Client: The target is the flagellar FliJ protein.

Target sequence: MSRSTQTSLRGLVRLRSLRERDSRLGLATALIEENAAAAQVRALEEQVSETPEVGVSDLVAFRARQHRLEALVLALSEARTAYASAHQLTLAARSRWIEDRSRLAAVESLIARRAAAVREERRRRENRELDAIGQDLWLRAQAAEHPDAV

Starting binder: SPKKPKIIINNGKGKKAEKTPKEPGTIRLKIKIKPKDGEKSLSPEELELTAEMIALQVKTLQKVSPIQLVIVDPDGNLTPEQIEAIKKTIEEAL

In silico complex, binder last:
Amino acid sequence: MSRSTQTSLRGLVRLRSLRERDSRLGLATALIEENAAAAQVRALEEQVSETPEVGVSDLVAFRARQHRLEALVLALSEARTAYASAHQLTLAARSRWIEDRSRLAAVESLIARRAAAVREERRRRENRELDAIGQDLWLRAQAAEHPDAV
Amino acid sequence: SPKKPKIIINNGKGKKAEKTPKEPGTIRLKIKIKPKDGEKSLSPEELELTAEMIALQVKTLQKVSPIQLVIVDPDGNLTPEQIEAIKKTIEEAL
């Protein structure tokens, strides 16, 4: 594999790294917004959980409580709609990030395999060179044991 | 019926709503029933009006969530007969 192919793969890693970072930040933002929407739903549900006194002599308090509950119902419905929308955005952001991470991992794995193959080829070449040196030394030693053989 | 909430009575004898697990997605509505200041009990007319007021609040909240209704009587001012009358009136109003 040529040096031009390795340069192209490094460029692809850089491109996919930037995309993965962008989608990762998008997912983080969506999660923050989803968590805020969920907290709003919980806060409204807690306001409903108050323990009021109910008595027939306090009609003004009853009317105020009923008006407050009607407002809470509207706010809770709106908050739940907002949460559902934020959740869908989170799902979409997560899908984009998973795809980007997978594409980045694939190129990184390819580069790692190619680098390992290059190291293995260099190691085999060095071993062949060392074997050739060893054979030459062996032949010189044989010639020294038999100097009369001309 | 899906419009009838679970009604739990908390009269201070260890039958507290905190011992009953809350189902997911259910809003727990706690309502404390008290007589007027200086009175020991509610009249039959006051009981019926109170039950109708509670039913209206349950109907309002049921638009957005299932309701678990907890009626709190910490001083034990309600007799078992009054408790049953309140439950029946609430269920009929719903």
């Amino acid at each position: 594999m040529s040096r031009s192919t390795q340069t192209s793969l490094r460029g692809l890693v850089r491109l996919r790294s930037l995309r993965e970072r962008d989608s990762r930040l998008g997912l983080a933002t969506a999660l923050i917004e989803e968590n805020a929407a969920a907290a709003q739903v919980r806060a409204l549900e807690e306001q409903v959980s108050e323990t009021p006194e109910v008595g027939v002599s306090d009609l003004v308090a009853f009317r105020a409580r009923q008006h407050r509950l009607e407002a809470l119902v509207l706010a809770l419905s709106e908050a739940r709609t907002a949460y559902a929308s934020a959740h869908q955005l989170t799902l979409a952001a997560r899908s984009r990030w998973i795809e980007d991470r997978s594409r980045l991992a694939a190129v990184e794995s390819l580069i790692a395999r190619r680098a390992a193959a290059v190291r293995e080829e260099r190691r085999r070449r060095e071993n062949r060179e060392l074997d050739a040196i060893g054979q030459d030394l062996w032949l010189r030693a044989q010639a020294a044991e038999h100097p009369d053989a001309v | 019926s899906p419009k009838k909430p679970k009604i739990i009575i908390n009269n201070g004898k260890g039958k507290k709503a905190e011992k009953t697990p809350k189902e997911p997605g259910t809003i727990r509505l706690k309502i404390k029933i008290k007589p007027k200041d200086g009175e020991k009990s509610l009249s039959p007319e006051e009981l019926e009006l109170t039950a109708e007021m509670i039913a209206l609040q349950v109907k309002t909240l049921q638009k957005v969530s299932p309701i678990q209704l907890v009626i709190v009587d910490p001083d034990g001012n309600l007799t078992p007969e009054q408790i049953e009358a309140i439950k029946k009136t609430i269920e009929e109003a719903l």

Consultant: All structures and binding changes here are computed predictions, not experimental observations.

Client: How does a candidate with binder substitutions K36D, E46D and L49I fare?

Consultant: They are predicted to be tolerated, without benefit. D36 hydrogen-bonds to target S57, where lysine only rested. D46 still meets target V56, but I49 has much less contact there than leucine. The starting design stays.

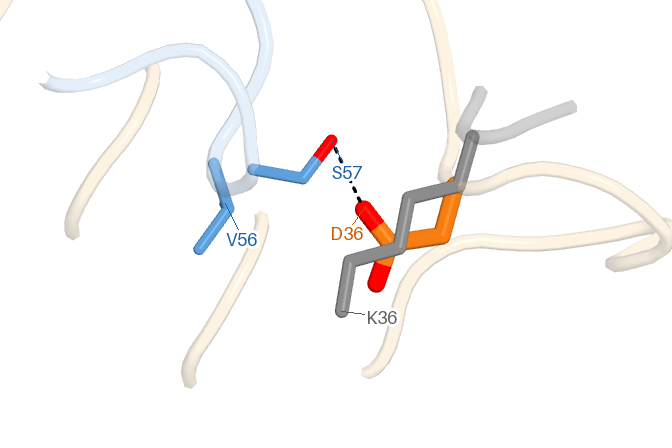
K36D near target V56 and S57, with the old side chain gray, the new one orange and target residues blue. These views use one predicted model apiece and draw its polar contacts as dashes; the description keeps to bonds found in a majority of the models.

Client: What about K16E?

Consultant: No real change is expected. Neither residue at this site in the binder's first helix steadily contacts the target, which probably explains why reversing the charge matters little.

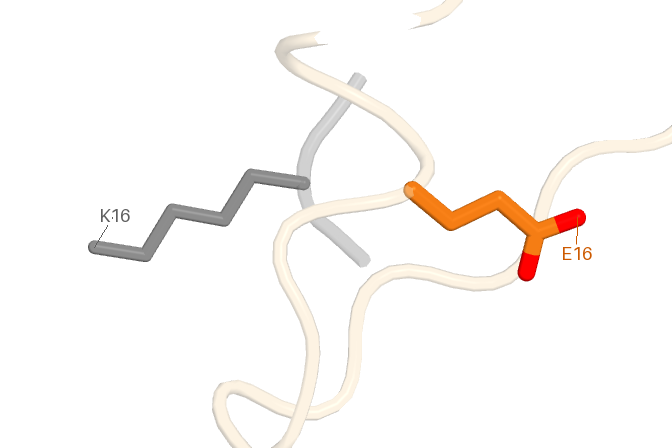
K16E, with the old binder overlaid on the new pose and no target residue close enough to draw.

Client: And I31V?

Consultant: It is predicted to be neutral, and is not kept. On the binder's second strand, isoleucine lies against target P52 and V54. Valine, one carbon smaller, only grazes V54, so that carbon seems dispensable.

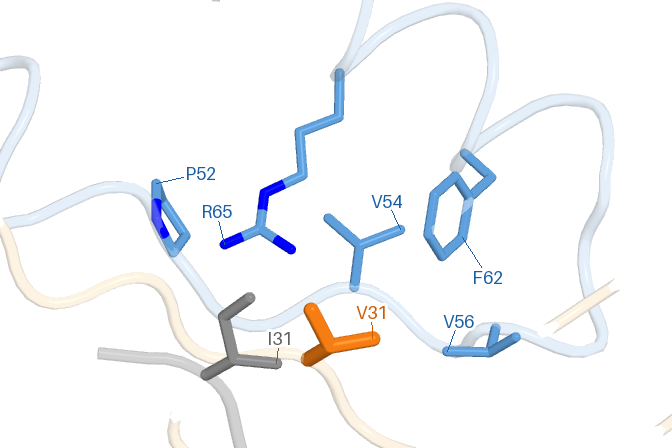
I31V amid target P52, V54, V56, F62 and R65.

Client: What happens with I31L, M53Y and T60G?

Consultant: A large predicted loss, with no reliable bound arrangement. Originally, I31 meets target P52 and V54. On the binder's second helix, M53 contacts target F62, while T60 hydrogen-bonds to target Q66 and touches L69 and E70. Tyrosine may crowd the interface, and glycine removes a side chain and can destabilize helices, but no single substitution can be blamed.

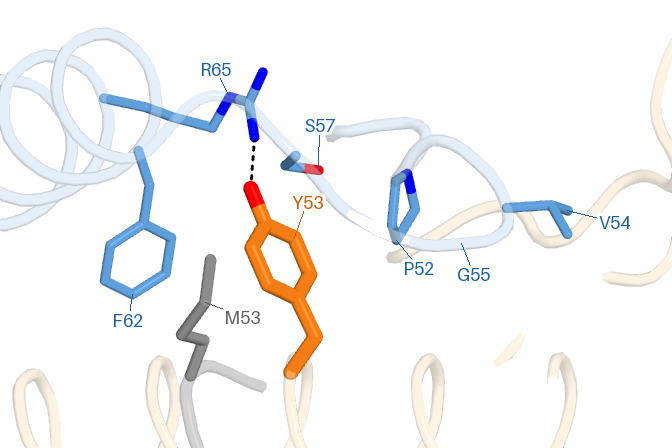
M53Y with target P52, V54, G55, S57, F62 and R65.

Client: How about E18D?

Consultant: It is expected neither to help nor to hurt. This first-helix residue keeps its charge and has no lasting target contact at either length.

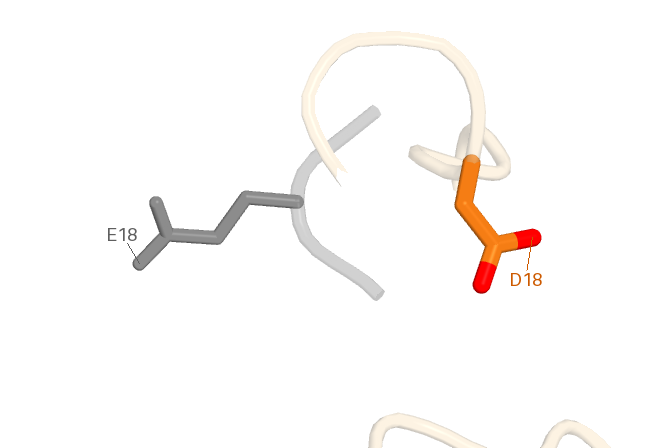
E18D, with the old binder superimposed on the new pose and no target residue within drawing range.

Client: What does L61F do?

Consultant: It is predicted to be damaging. Leucine on the second helix touches target V48, and phenylalanine also reaches L69 and V73. However, binder T60 loses target L69, and binder V64 loses target L76. The ring may win its contacts by displacing its neighbors.

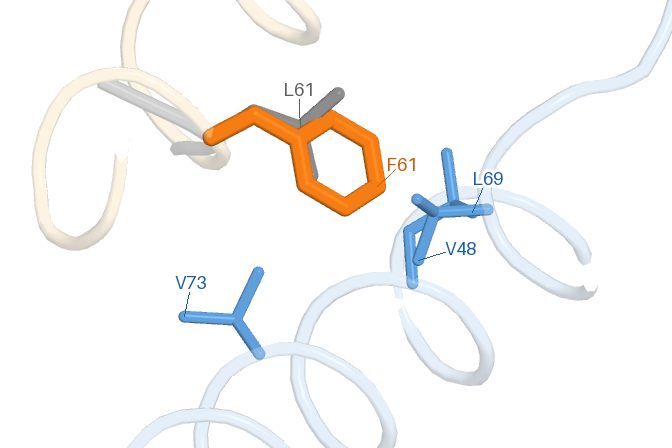
L61F beside target V48, L69 and V73.

Client: And K32W, K34S and V64T together?

Consultant: These are expected to hurt. K32 pairs its backbone with target P52 and V54, whereas W32 pairs with V56. In the following loop, S34 gives up lysine's salt bridge to target E53 and merely brushes S57. T64 retains valine's contacts with target V73, L76 and R80, so suspicion falls on the other two, though neither is isolated.

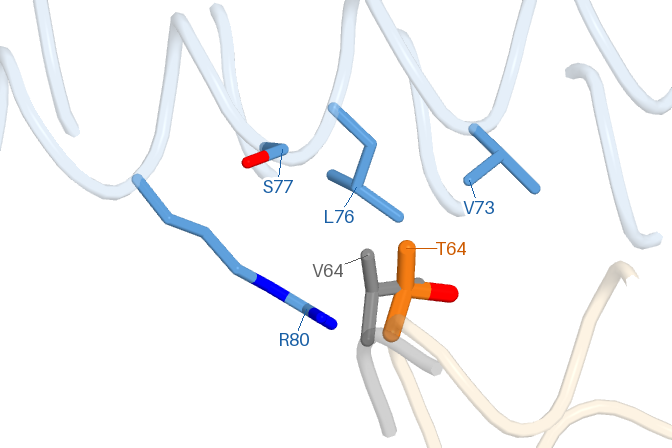
V64T near target V73, L76, S77 and R80.

Client: What comes of I67V?

Consultant: A predicted gain, making this the best design so far. Neither residue on this third binder strand holds a target contact. Elsewhere, binder K30 gains target E53 and binder I31 gains target F62. The binder may settle differently, but the contacts offer no direct explanation.

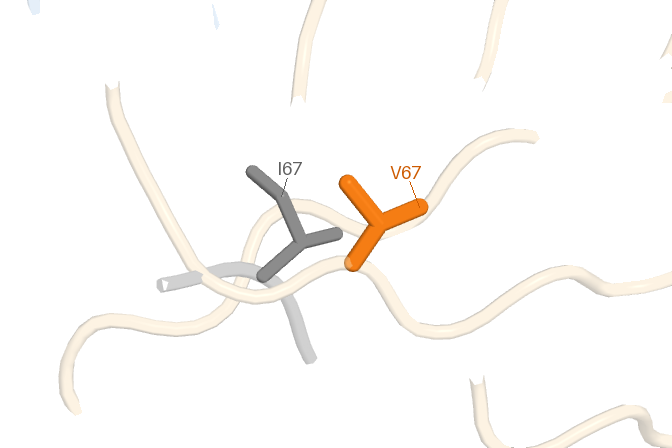
I67V, with no target residue near enough to show.

Client: Suppose I31V, K32R and L56E are added to that?

Consultant: The combination is predicted to be advantageous, and becomes the best design so far. Position 31 now touches target V56 as well as F62. R32 keeps the backbone bonds that lysine makes at this stage, to target V54 and V56, and adds a salt bridge to E53. On the second helix, E56 retains leucine's contact with target Q66, though it approaches the similarly charged E70. Binder K30 also gains a backbone bond to target V54. Better pairing along the target's loop may contribute, but the credit belongs to the set.

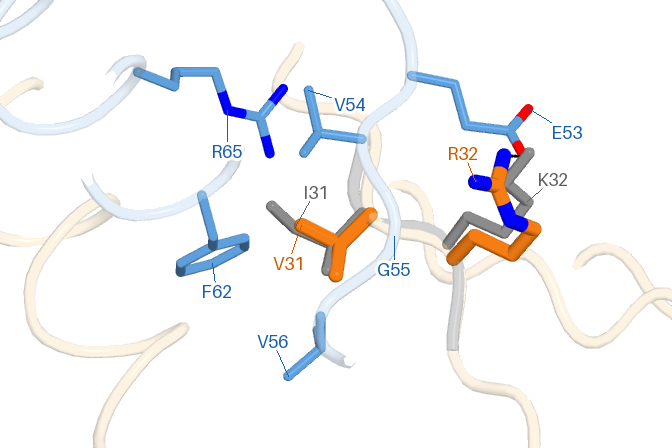
K32R and I31V with target E53, V54, G55, V56, F62 and R65.

Client: How do T50I and L61V fare?

Consultant: They bring a predicted loss. On the second helix, I50 adds target V54 to threonine's contact with V56, while position 61 trades target L69 for V48. The binder shifts, and its K30 loses contacts with target E53, V54 and R65, which may outweigh the additions.

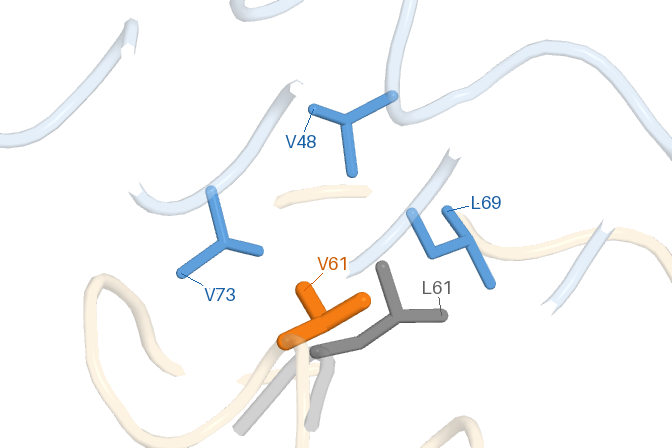
L61V facing target V48, L69 and V73.

Client: What about T50P with V64L?

Consultant: This pair is predicted to be tolerated, but is not carried forward. P50 reaches target L59 and F62 as well as V56, and L64 keeps valine's contacts with target V73, L76 and R80. Proline can strain a helix, perhaps offsetting its wider contact.

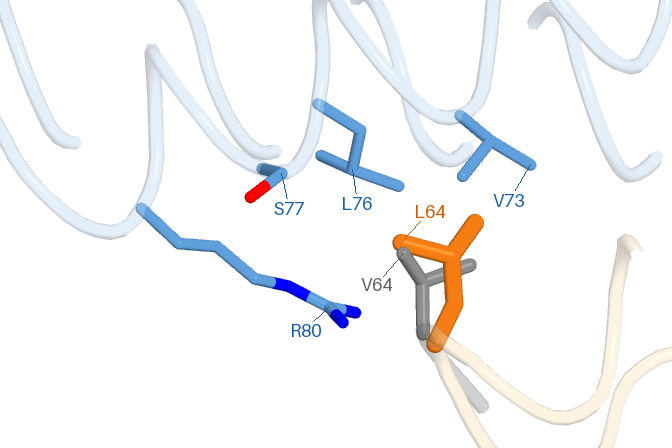
V64L beside target V73, L76, S77 and R80.

Client: And A55I with L61V?

Consultant: This candidate is expected to help, and is now the best design so far. V61 touches both target V48 and L69, where leucine meets only L69. Position 55, also on the second helix, makes no steady target contact before or after. The binder shifts and its K30 again loses contacts, but its L29 now lies against target V48 and P52, and its R28 gains a backbone hydrogen bond with target S49. Since L61V accompanies a predicted loss alongside T50I, its partner seems to matter; I55 might act through the binder's own packing.

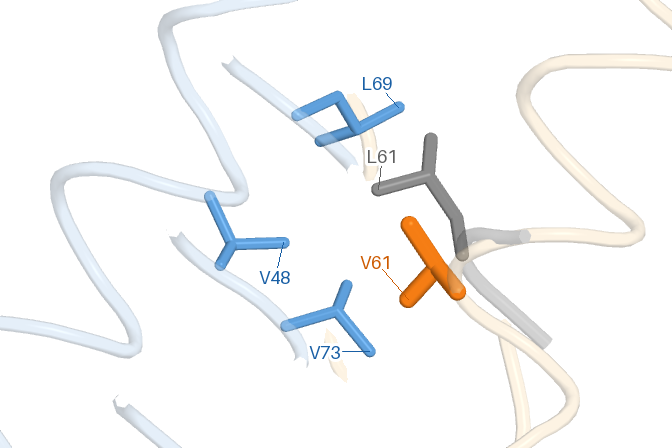
L61V with target V48, L69 and V73.

Client: From there, what do K36Q and M53L do?

Consultant: They are predicted to be very damaging. Loop position 36 only skims target S57 either way. M53 spans target V54, G55, L59 and F62, whereas leucine keeps only F62, and the shifted binder loses those new R28 and L29 contacts. Methionine's flexible reach probably suits this site, although M53L is not tested alone.

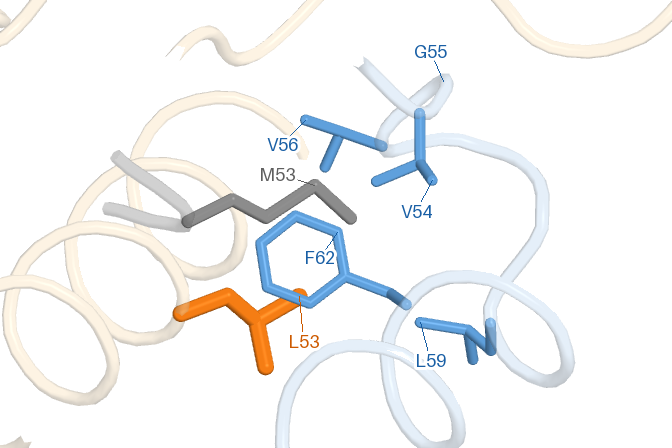
M53L among target V54, G55, V56, L59 and F62.

Client: How about R28N, R32W and E56K?

Consultant: The predicted loss is large. N28 preserves the backbone hydrogen bond with target S49. W32 rests on target T51, forfeiting arginine's backbone bonds to P52 and V54 and its salt bridge to E53. K56 keeps target Q66 but loses glutamate's contact with F62 and salt bridge to R63. Either disruption could be responsible.

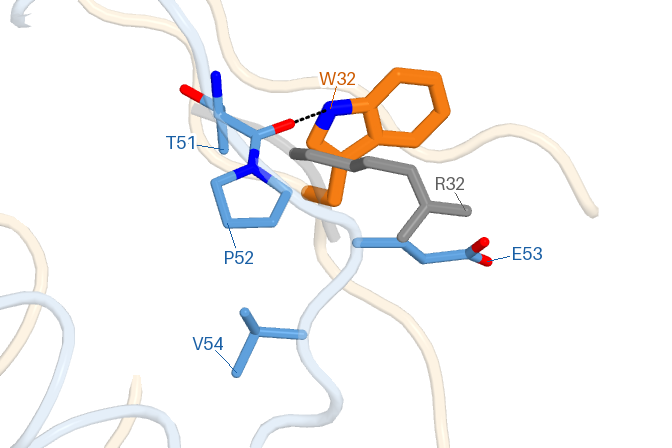
R32W along target T51, P52, E53 and V54.

Client: What is the effect of I27M?

Consultant: It is expected to hurt badly. Isoleucine on the second strand sits against target V48, and methionine extends to E45 and L76 too. Yet the binder moves, its L29 leaves target V48 and P52, and its K30 loses a backbone bond to target S49. The compact, branched isoleucine may be what keeps the strand seated.

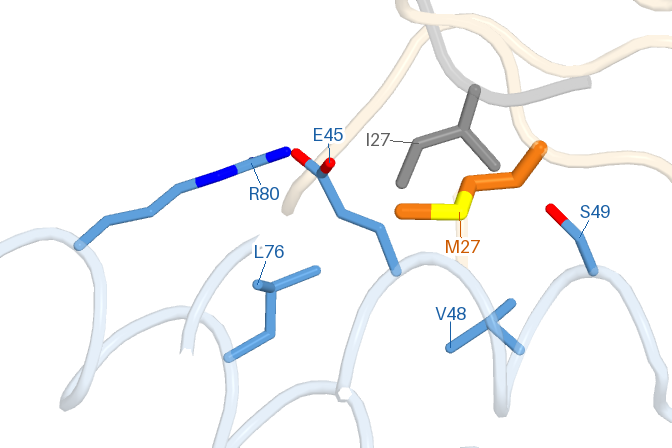
I27M near target E45, V48, S49, L76 and R80.

Client: And E46Q with T60Y?

Consultant: A large loss is predicted. Q46 touches target V56 as glutamate does. Y60 hydrogen-bonds to target E70 instead of Q66 and loses threonine's contact with L69. Binder K30 also loses its bonds to target S49 and E50. Tyrosine may be too bulky here, though E46Q could contribute.

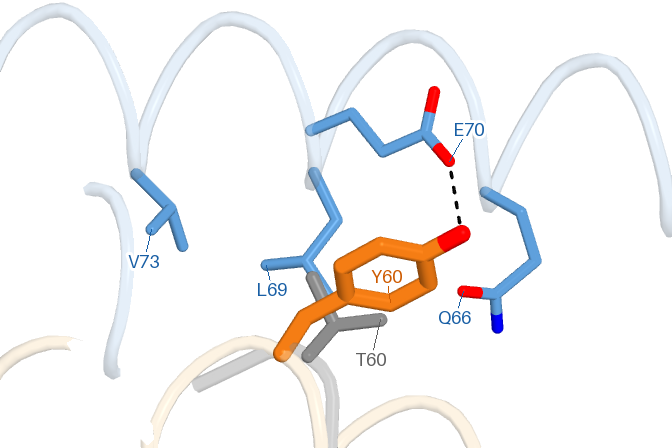
T60Y beside target Q66, L69, E70 and V73.

Client: What about R32K?

Consultant: It is predicted to be tolerated, with no gain, so arginine stays. Lysine loses the salt bridge to target E53 but keeps the backbone bonds to P52 and V54, suggesting that this pairing matters more.

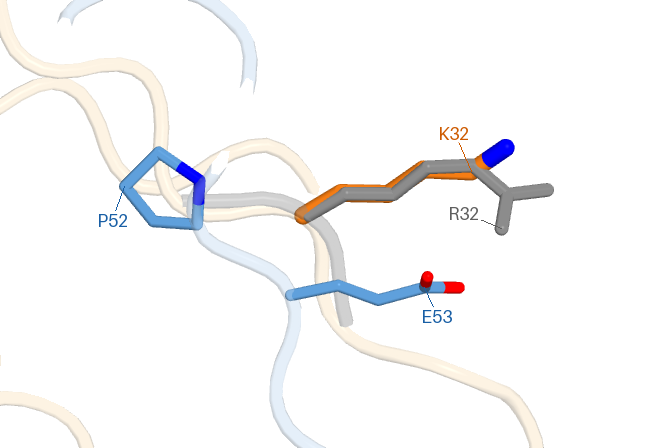
R32K next to target P52 and E53.

Client: Which design is best overall?

Consultant: The one carrying I31V, K32R, A55I, L56E, L61V and I67V, a large predicted gain over the start, with a confidently modelled interface.

Its sequence: SPKKPKIIINNGKGKKAEKTPKEPGTIRLKVRIKPKDGEKSLSPEELELTAEMIIEQVKTVQKVSPVQLVIVDPDGNLTPEQIEAIKKTIEEAL

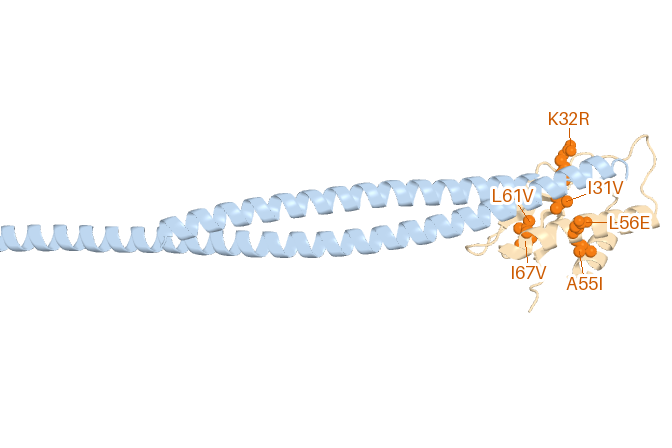
The whole final complex, with the target pale blue, the binder pale orange and side chains that differ from the start as orange spheres.

Client: So what does this target want from a binder?

Consultant: The predictions favor a strand whose backbone pairs with target S49, P52 and V54. Along it, they prefer isoleucine at binder position 27 against target V48, valine or isoleucine at 31, and arginine or lysine at 32 beside target E53.

On the binder's second helix, they favor flexible M53 against target F62 and the adjoining loop, small polar T60 bonding to target Q66, and modest aliphatic residues at 61 and 64 against target V48, L69 and V73. Binder E56 can pair with target R63, though its benefit is not isolated. Away from the interface, binder V67 is favored, as is I55 in combination with V61.

They argue against methionine at binder position 27 and phenylalanine at 61. With less certainty, because these come in combinations, they also disfavor tryptophan at 32, leucine or tyrosine at 53, and glycine or tyrosine at 60. Extra contacts from a larger side chain are not expected to help when its neighbors lose theirs.